Design review of a nanobody against a bacterial HPr domain-containing protein

Target, a bacterial HPr domain-containing protein or one domain of it: MKPLEKELTVNNPNGVHGRVASHLARIAGTYDATVHIVYEKTAIDCTAILDVLSMGLVYGTRLKIRIGGRERKKAMAEVEKLFFRRDDP

Starting nanobody binder, numbered sequentially along the chain: QVQLVESGGGLVQAGGSLRLSCAASGRTDSLNEMGWFRQAPGKEREFVAAINLSGGRTYYADSVKGRFTISRDNAKNTVYLQMNSLKPEDTAVYYCAAIDLDVVYDYPDVWAYWGQGTQVTVSS

Nothing was measured in a laboratory, and every structure and outcome below is a computed prediction.

Variant 1. Y105M was expected to strengthen the complex relative to the starting design. Tyr105, in the binder's CDR3, had made no steady contact, and methionine only grazed the target's helical Gly18 and Arg19. Elsewhere, binder Val110 gained packing against target Leu53, while binder Asn52 lost its packing on target Ala48. The flexible methionine may have let CDR3 settle better than the rigid aromatic ring had, since its own contacts seemed too faint to explain the gain. This variant became the current lead.

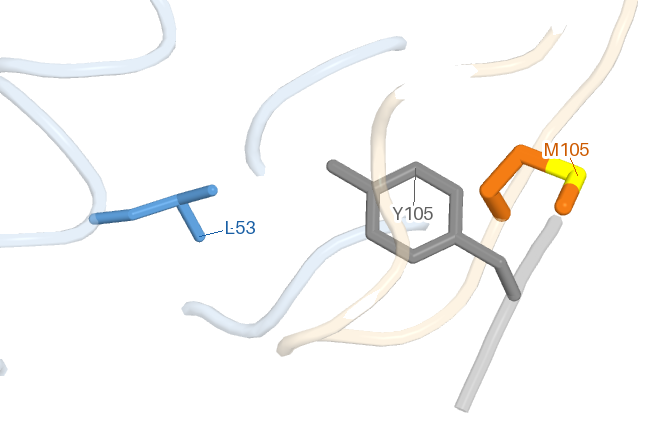
Y105M with target Leu53, showing the old side chain in gray, the new one in orange and the target's residues in blue. Each close-up shows one of several predicted models, with close polar atoms joined by dashes; the discussion ignores those that don't recur across predictions.

Variant 2. N32D/E33W/D102G/Y107G came out as a large loss for predicted binding, and the binder could no longer be placed reliably. In the current lead, CDR1 Asn32 had hydrogen-bonded to the backbone of target Thr47, and Glu33 had packed on Ala48, Ile49 and Leu50 while bonding to the backbone of the last two. In CDR3, Asp102 had formed a salt bridge with target Arg26, and Tyr107 had packed on Leu53. Tryptophan may have crowded the interface, and glycine could not keep the salt bridge, but the blame could not be assigned to any one replacement.

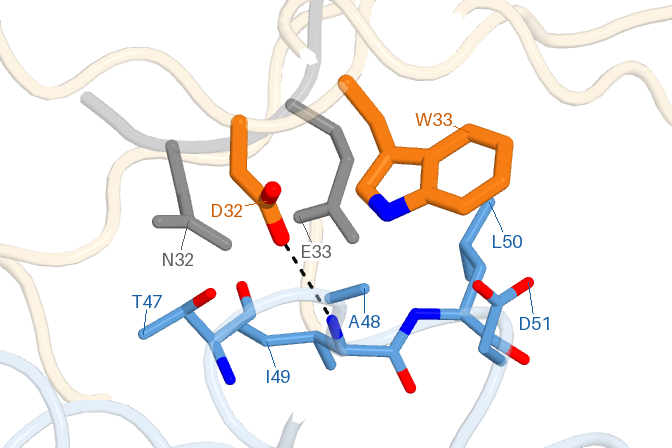
E33W and N32D with target Thr47, Ala48, Ile49, Leu50 and Asp51.

Variant 3. With E33T, binding would probably be improved. The smaller threonine gave up Glu33's backbone hydrogen bonds and lay only lightly against target Ile49 and Leu50. In exchange, binder Asn52 bonded to the backbone of target Thr47 and regained Ala48, and binder Ile99 packed on Ile49. Removing a long, charged side chain from this largely nonpolar patch may have eased the cost of burial and let its neighbors close in. The current lead now carried Y105M/E33T.

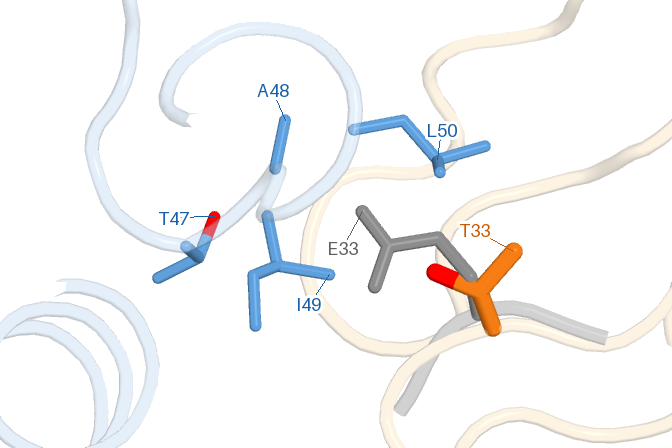
E33T with target Thr47, Ala48, Ile49 and Leu50.

Variant 4. Once S30D was in the sequence, predicted affinity was far lower. Ser30 in the binder's CDR1 had held no steady contact, yet the variant yielded no dependable binding mode. An acid in the vicinity of target Arg26 might have looked attractive, and the contacts did not explain why it fared so badly. Serine was kept.

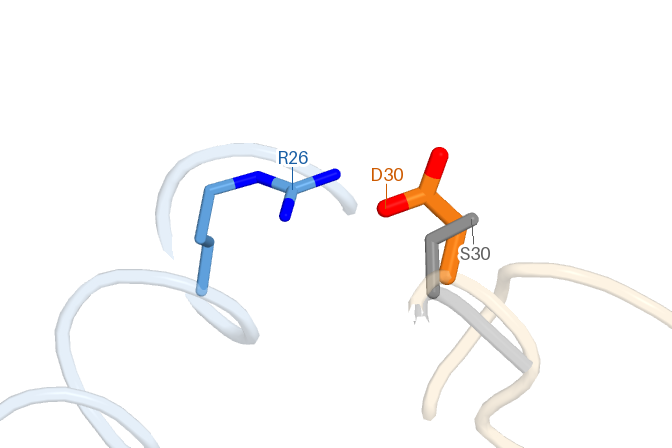
S30D with target Arg26, the variant laid onto the earlier design's pose.

Variant 5. T33F/G55Y/M105P/V110M was expected to weaken the complex severely, and its placement on the target became uncertain. None of the replaced binder residues had been a firm contact: Thr33 had brushed target Ile49 and Leu50, Met105 had brushed Gly18 and Arg19, Val110 had lain loosely by Leu50 and Leu53, and Gly55 had no steady partner. An aromatic ring at 33 may again have been too bulky, and proline could have distorted CDR3, though neither was tested alone. The current lead stood.

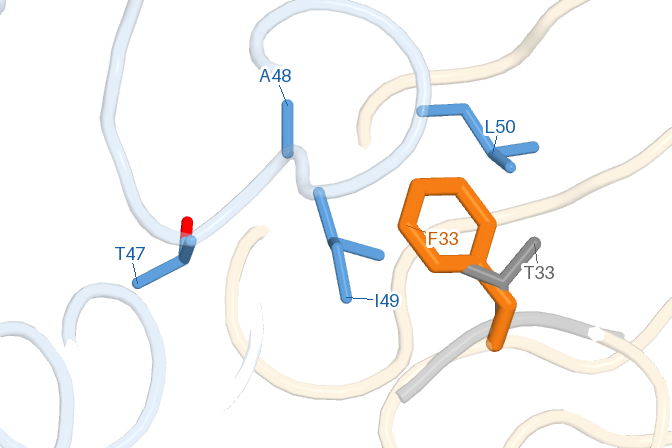
T33F with target Thr47, Ala48, Ile49 and Leu50.

Variant 6. A50R registered as a heavy loss for modelled binding. Ala50, in the binder's CDR2, had just reached the target's Leu50, and with arginine no convincing complex emerged. A long, charged side chain probably could not be accommodated beside that leucine, even with target Asp51 nearby as a possible partner. Alanine stayed.

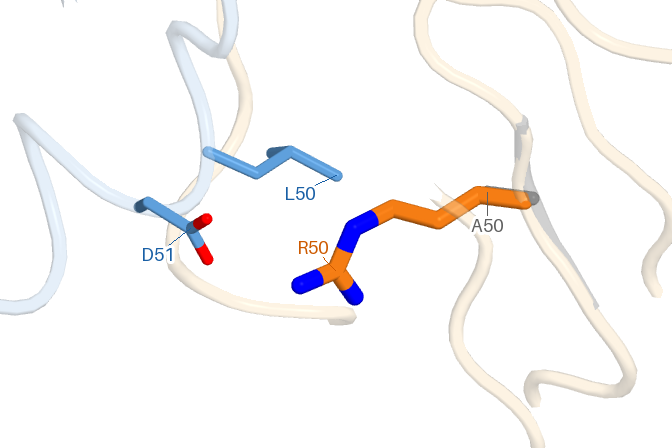
Binder replacement A50R with target Leu50 and Asp51, the variant laid onto the earlier design's pose.

Variant 7. If S54G/V103T were made, binding would probably be about the same. Binder Ser54 in CDR2 had packed on the target's loop residue Thr47, and glycine let that contact go. Position 103 in CDR3 had no steady partner as either valine or threonine. The serine contact therefore appeared dispensable, and the current lead was unchanged.

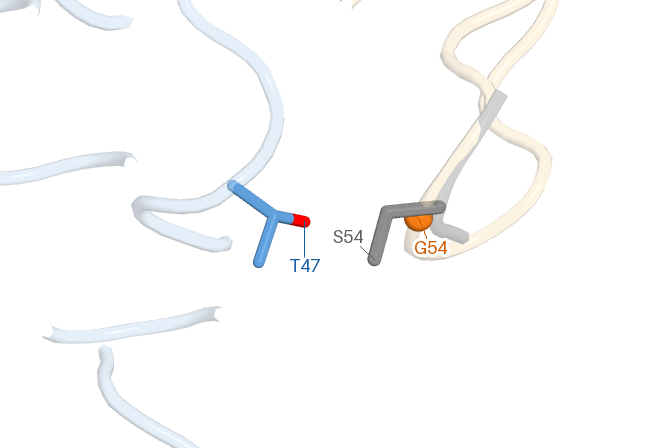
S54G with target Thr47.

Variant 8. With S54E/G55Y in place, computed affinity dropped sharply. Binder Glu54 lost the serine's contact with target Thr47, while Tyr55 packed on Asp45, a strand residue that glycine had not engaged. Binder Arg57 gained packing on target Asp51, but Asn52 lost Ala48. Since giving up the serine contact had been harmless in variant 7, the likelier causes were an added negative charge near the target's aspartates or a ring that displaced CDR2. The two could not be separated, and neither replacement was kept.

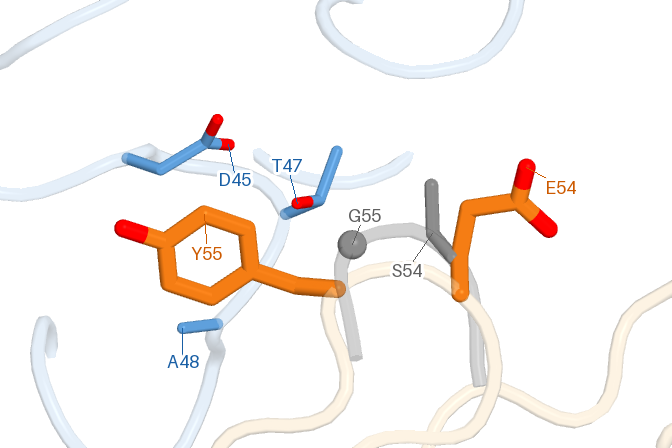
G55Y and S54E with target Asp45, Thr47 and Ala48.

Variant 9. I99V was predicted to weaken the complex greatly. Ile99 in the binder's CDR3 had packed on both Ile49 and Leu50, at the start of a target helix, and with valine the binder found no trustworthy position. Valine is also branched and nonpolar but is one carbon shorter, so this hydrophobic contact appeared to depend on isoleucine's full reach. Ile99 was retained.

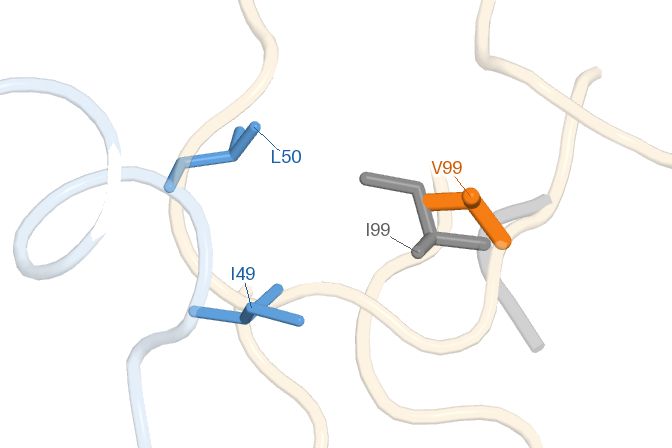
I99V with target Ile49 and Leu50, the variant laid onto the earlier design's pose.

Variant 10. S30R/G55R/Y59R/L101M amounted to a major loss for predicted binding. Several new contacts looked favorable: binder Arg55 formed a salt bridge with target Asp45, and Arg59 stayed on Leu50 while trading tyrosine's hydrogen bond and packing on Asp51 for a salt bridge. Binder Leu101 had packed on target Ser22, Ala25 and Arg26, whereas methionine packed on Ala25 and made backbone hydrogen bonds with the other two. Binder Arg30, however, brought a positive charge close to target Arg26. That repulsion or the poorer nonpolar packing may have outweighed the salt bridges, and the set was discarded.

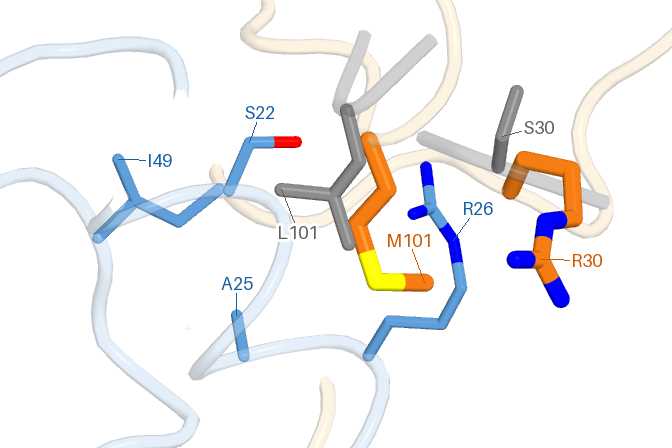
L101M and S30R with target Ser22, Ala25, Arg26 and Ile49.

Variant 11. With G55I/Y107G, binding would likely be improved. Binder Ile55 packed on target Asp45 and Thr47, where glycine had offered nothing, although Asn52 lost its packing on Ala48. Binder position 107 had no steady contact by this stage, before or after replacement. A compact, branched side chain may have suited this edge of the site better than tyrosine or arginine, but those had been tried in other combinations, and Gly107 could also have helped by freeing CDR3. Both replacements entered the current lead.

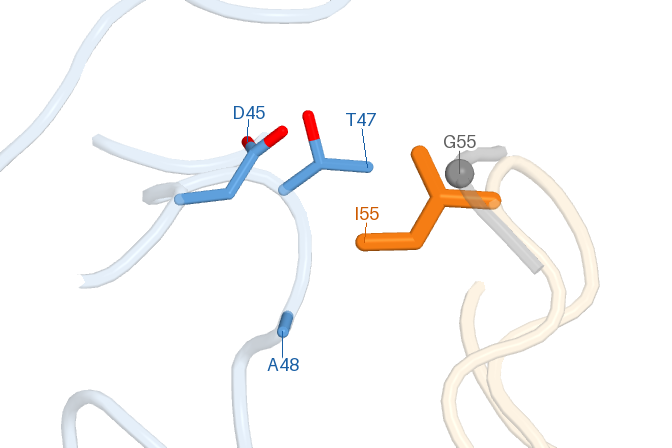
G55I with target Asp45, Thr47 and Ala48.

Variant 12. Once Y59D was introduced, predicted affinity was lower. Tyr59 in the binder's CDR2 had packed on target Leu50 and Asp51 and hydrogen-bonded to the latter. Aspartate lost those contacts and set a negative charge beside Asp51. Binder Arg57 gained packing on target Ala48 and Asp51, evidently too little to compensate. Tyrosine probably suited the spot because its ring covered the leucine while its hydroxyl served the acid, and it remained.

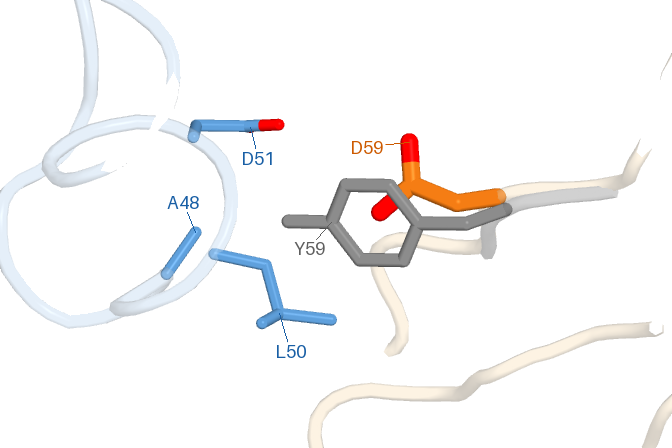
Y59D with target Ala48, Leu50 and Asp51.

Variant 13. D29S/M105E/D106G/V110L was expected to leave the complex essentially as stable as before. Binder Asp106 had formed a salt bridge with target Arg19, which Gly106 and Glu105 each only skimmed. Binder Leu110 packed on target Leu53 as valine had, position 29 remained without a steady partner, and Ile55 lost its packing on Thr47. The Arg19 salt bridge thus seemed inessential, unless other changes had offset its loss. Nothing was carried forward.

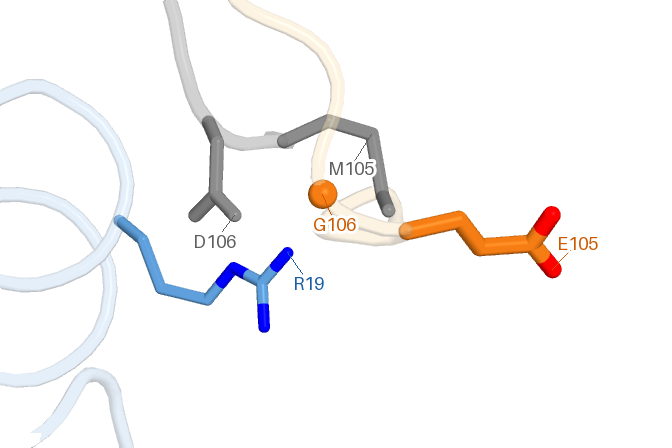
M105E and D106G with target Arg19, the old binder laid onto the new pose.

Variant 14. S54G/V104L/D106S/P108G came out as a gain for predicted binding. Binder Val104 had packed on target Gly18 and Arg19, and the longer leucine packed on Gly18 and Ser22. Ser106 gave up the Arg19 salt bridge, Gly54 stayed marginal to Thr47, and position 108 made no steady contact either way. Elsewhere, binder Met105 gained a backbone hydrogen bond with target Ser22, and Asn52 and Arg57 both packed on Ala48. Leucine's reach and the removal of a rigid proline may together have seated CDR3 better along the helix, though no replacement was isolated. All four joined the current lead.

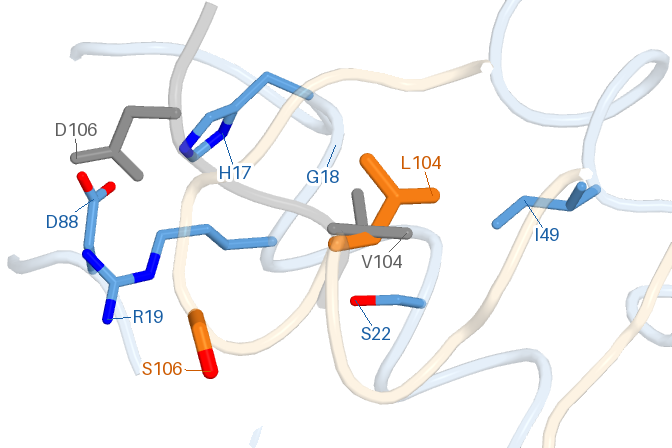
V104L and D106S with target His17, Gly18, Arg19, Ser22, Ile49 and Asp88.

Variant 15. If T33D/I55L/M105F/S106D were made, binding would probably be compromised. Binder Asp33 was as marginal to target Ile49 and Leu50 as threonine, but returned a charge to that patch. Leu55 kept target Asp45 and exchanged Thr47 for Ala48. Met105 had been packing on target Ser22, His23 and Arg26; phenylalanine lost the Ser22 packing but added a backbone hydrogen bond with Arg19. Asp106 did not recover its salt bridge. Binder Asn32 also lost packing on Ile49, and Asn52 on Thr47 and Ala48, suggesting a looser grip by CDR1 and CDR2. The current lead was kept.

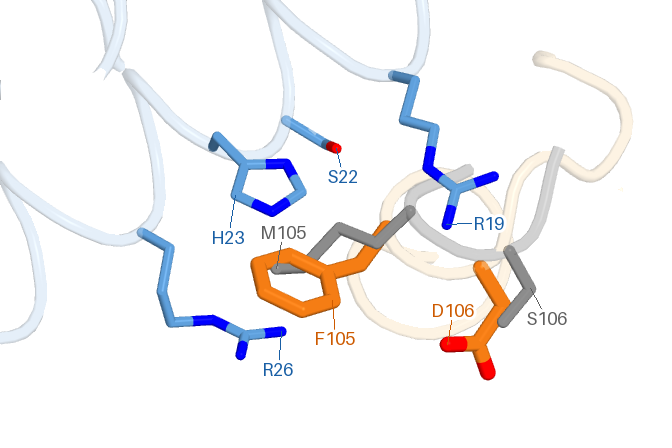
M105F and S106D with target Arg19, Ser22, His23 and Arg26.

Variant 16. With T33N in the sequence, modelled affinity fell. Asparagine packed on target Leu50, which threonine had only grazed, but binder Asn52 and Arg57 both lost their packing on Ala48. As in variant 3, more direct contact at 33 went with less contact from the neighbors. Threonine's compact, partly nonpolar shape probably fitted better than a polar amide, and it was retained.

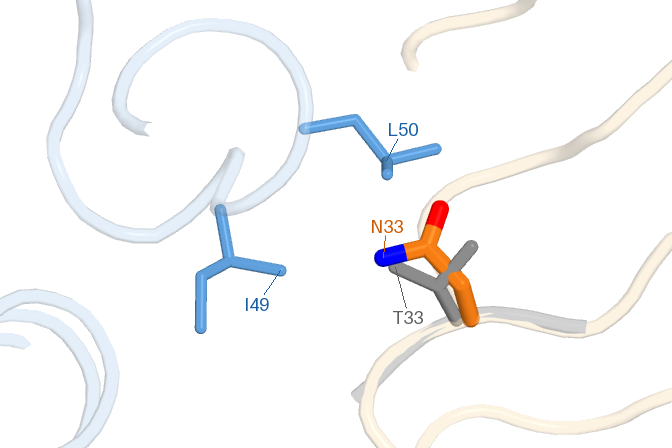
T33N with target Ile49 and Leu50.

Variant 17. W111Y was expected to leave the complex about as strong as it had been. Trp111 in the binder's CDR3 had packed on target Leu50, whereas the smaller tyrosine made only slight contact. With binder Tyr59 and Ile99 also covering that leucine in the current lead, the larger ring may not have been essential. The replacement was not adopted.

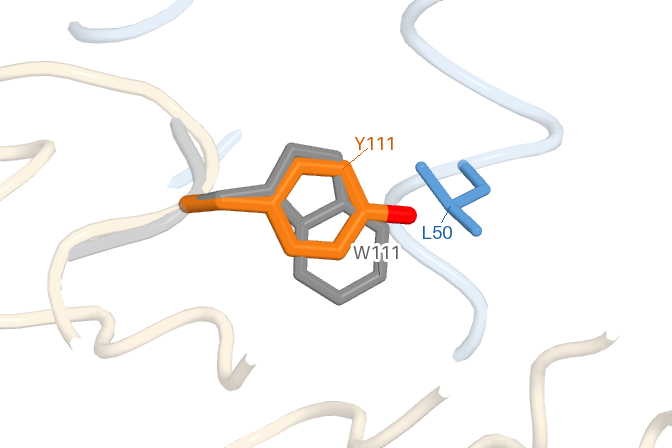
W111Y with target Leu50.

The best design overall was variant 14, carrying E33T/S54G/G55I/V104L/Y105M/D106S/Y107G/P108G. It was predicted to bind far better than the starting nanobody, with a confidently modelled interface.

Final sequence: QVQLVESGGGLVQAGGSLRLSCAASGRTDSLNTMGWFRQAPGKEREFVAAINLGIGRTYYADSVKGRFTISRDNAKNTVYLQMNSLKPEDTAVYYCAAIDLDVLMSGGDVWAYWGQGTQVTVSS

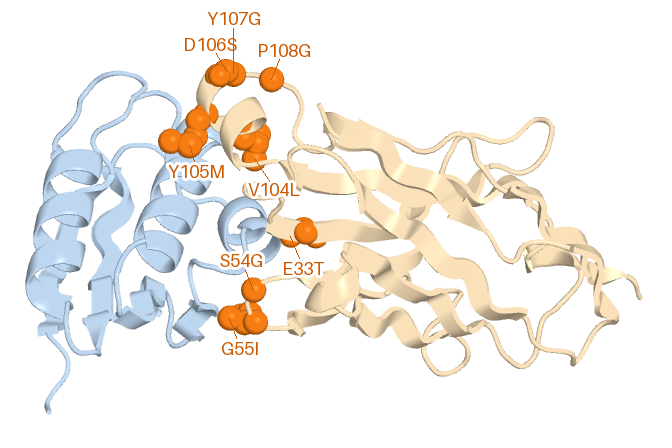
The whole final complex, with the target in pale blue, the binder in pale orange and the side chains that differ from the start as orange spheres.

The predictions favored a binder that closely covered target Ile49 and Leu50, with a full-length isoleucine at binder position 99, tyrosine at 59 to serve both Leu50 and Asp51, and tryptophan or tyrosine at 111. Beside these, they favored compact residues, Thr33 and Ala50. Around the target's Asp45 to Asp51 stretch, the best design used Asn32 and Asn52 to bond to the Thr47 backbone, Ile55 to pack on Asp45 and Thr47, and Arg57 to pair with Asp51. Along the helix from Gly18 to Arg26, it placed nonpolar Leu101, Leu104 and Met105, with Asp102 paired to Arg26, while Val110 covered target Leu53. Several of these were never varied alone, so their individual worth remained an inference.

The predictions disfavored shortening binder Ile99, arginine at 50, aspartate at 59 or 30, and glutamate or asparagine at 33. Aromatics or aspartate at 33, tyrosine or arginine at 55, and arginine at 30 appeared only in poorer combinations. Extra salt bridges were no guarantee of predicted affinity, and the one to target Arg19 could be given up. Overall, the predictions favored snug nonpolar packing, with side chains that left their neighbors room to reach the target.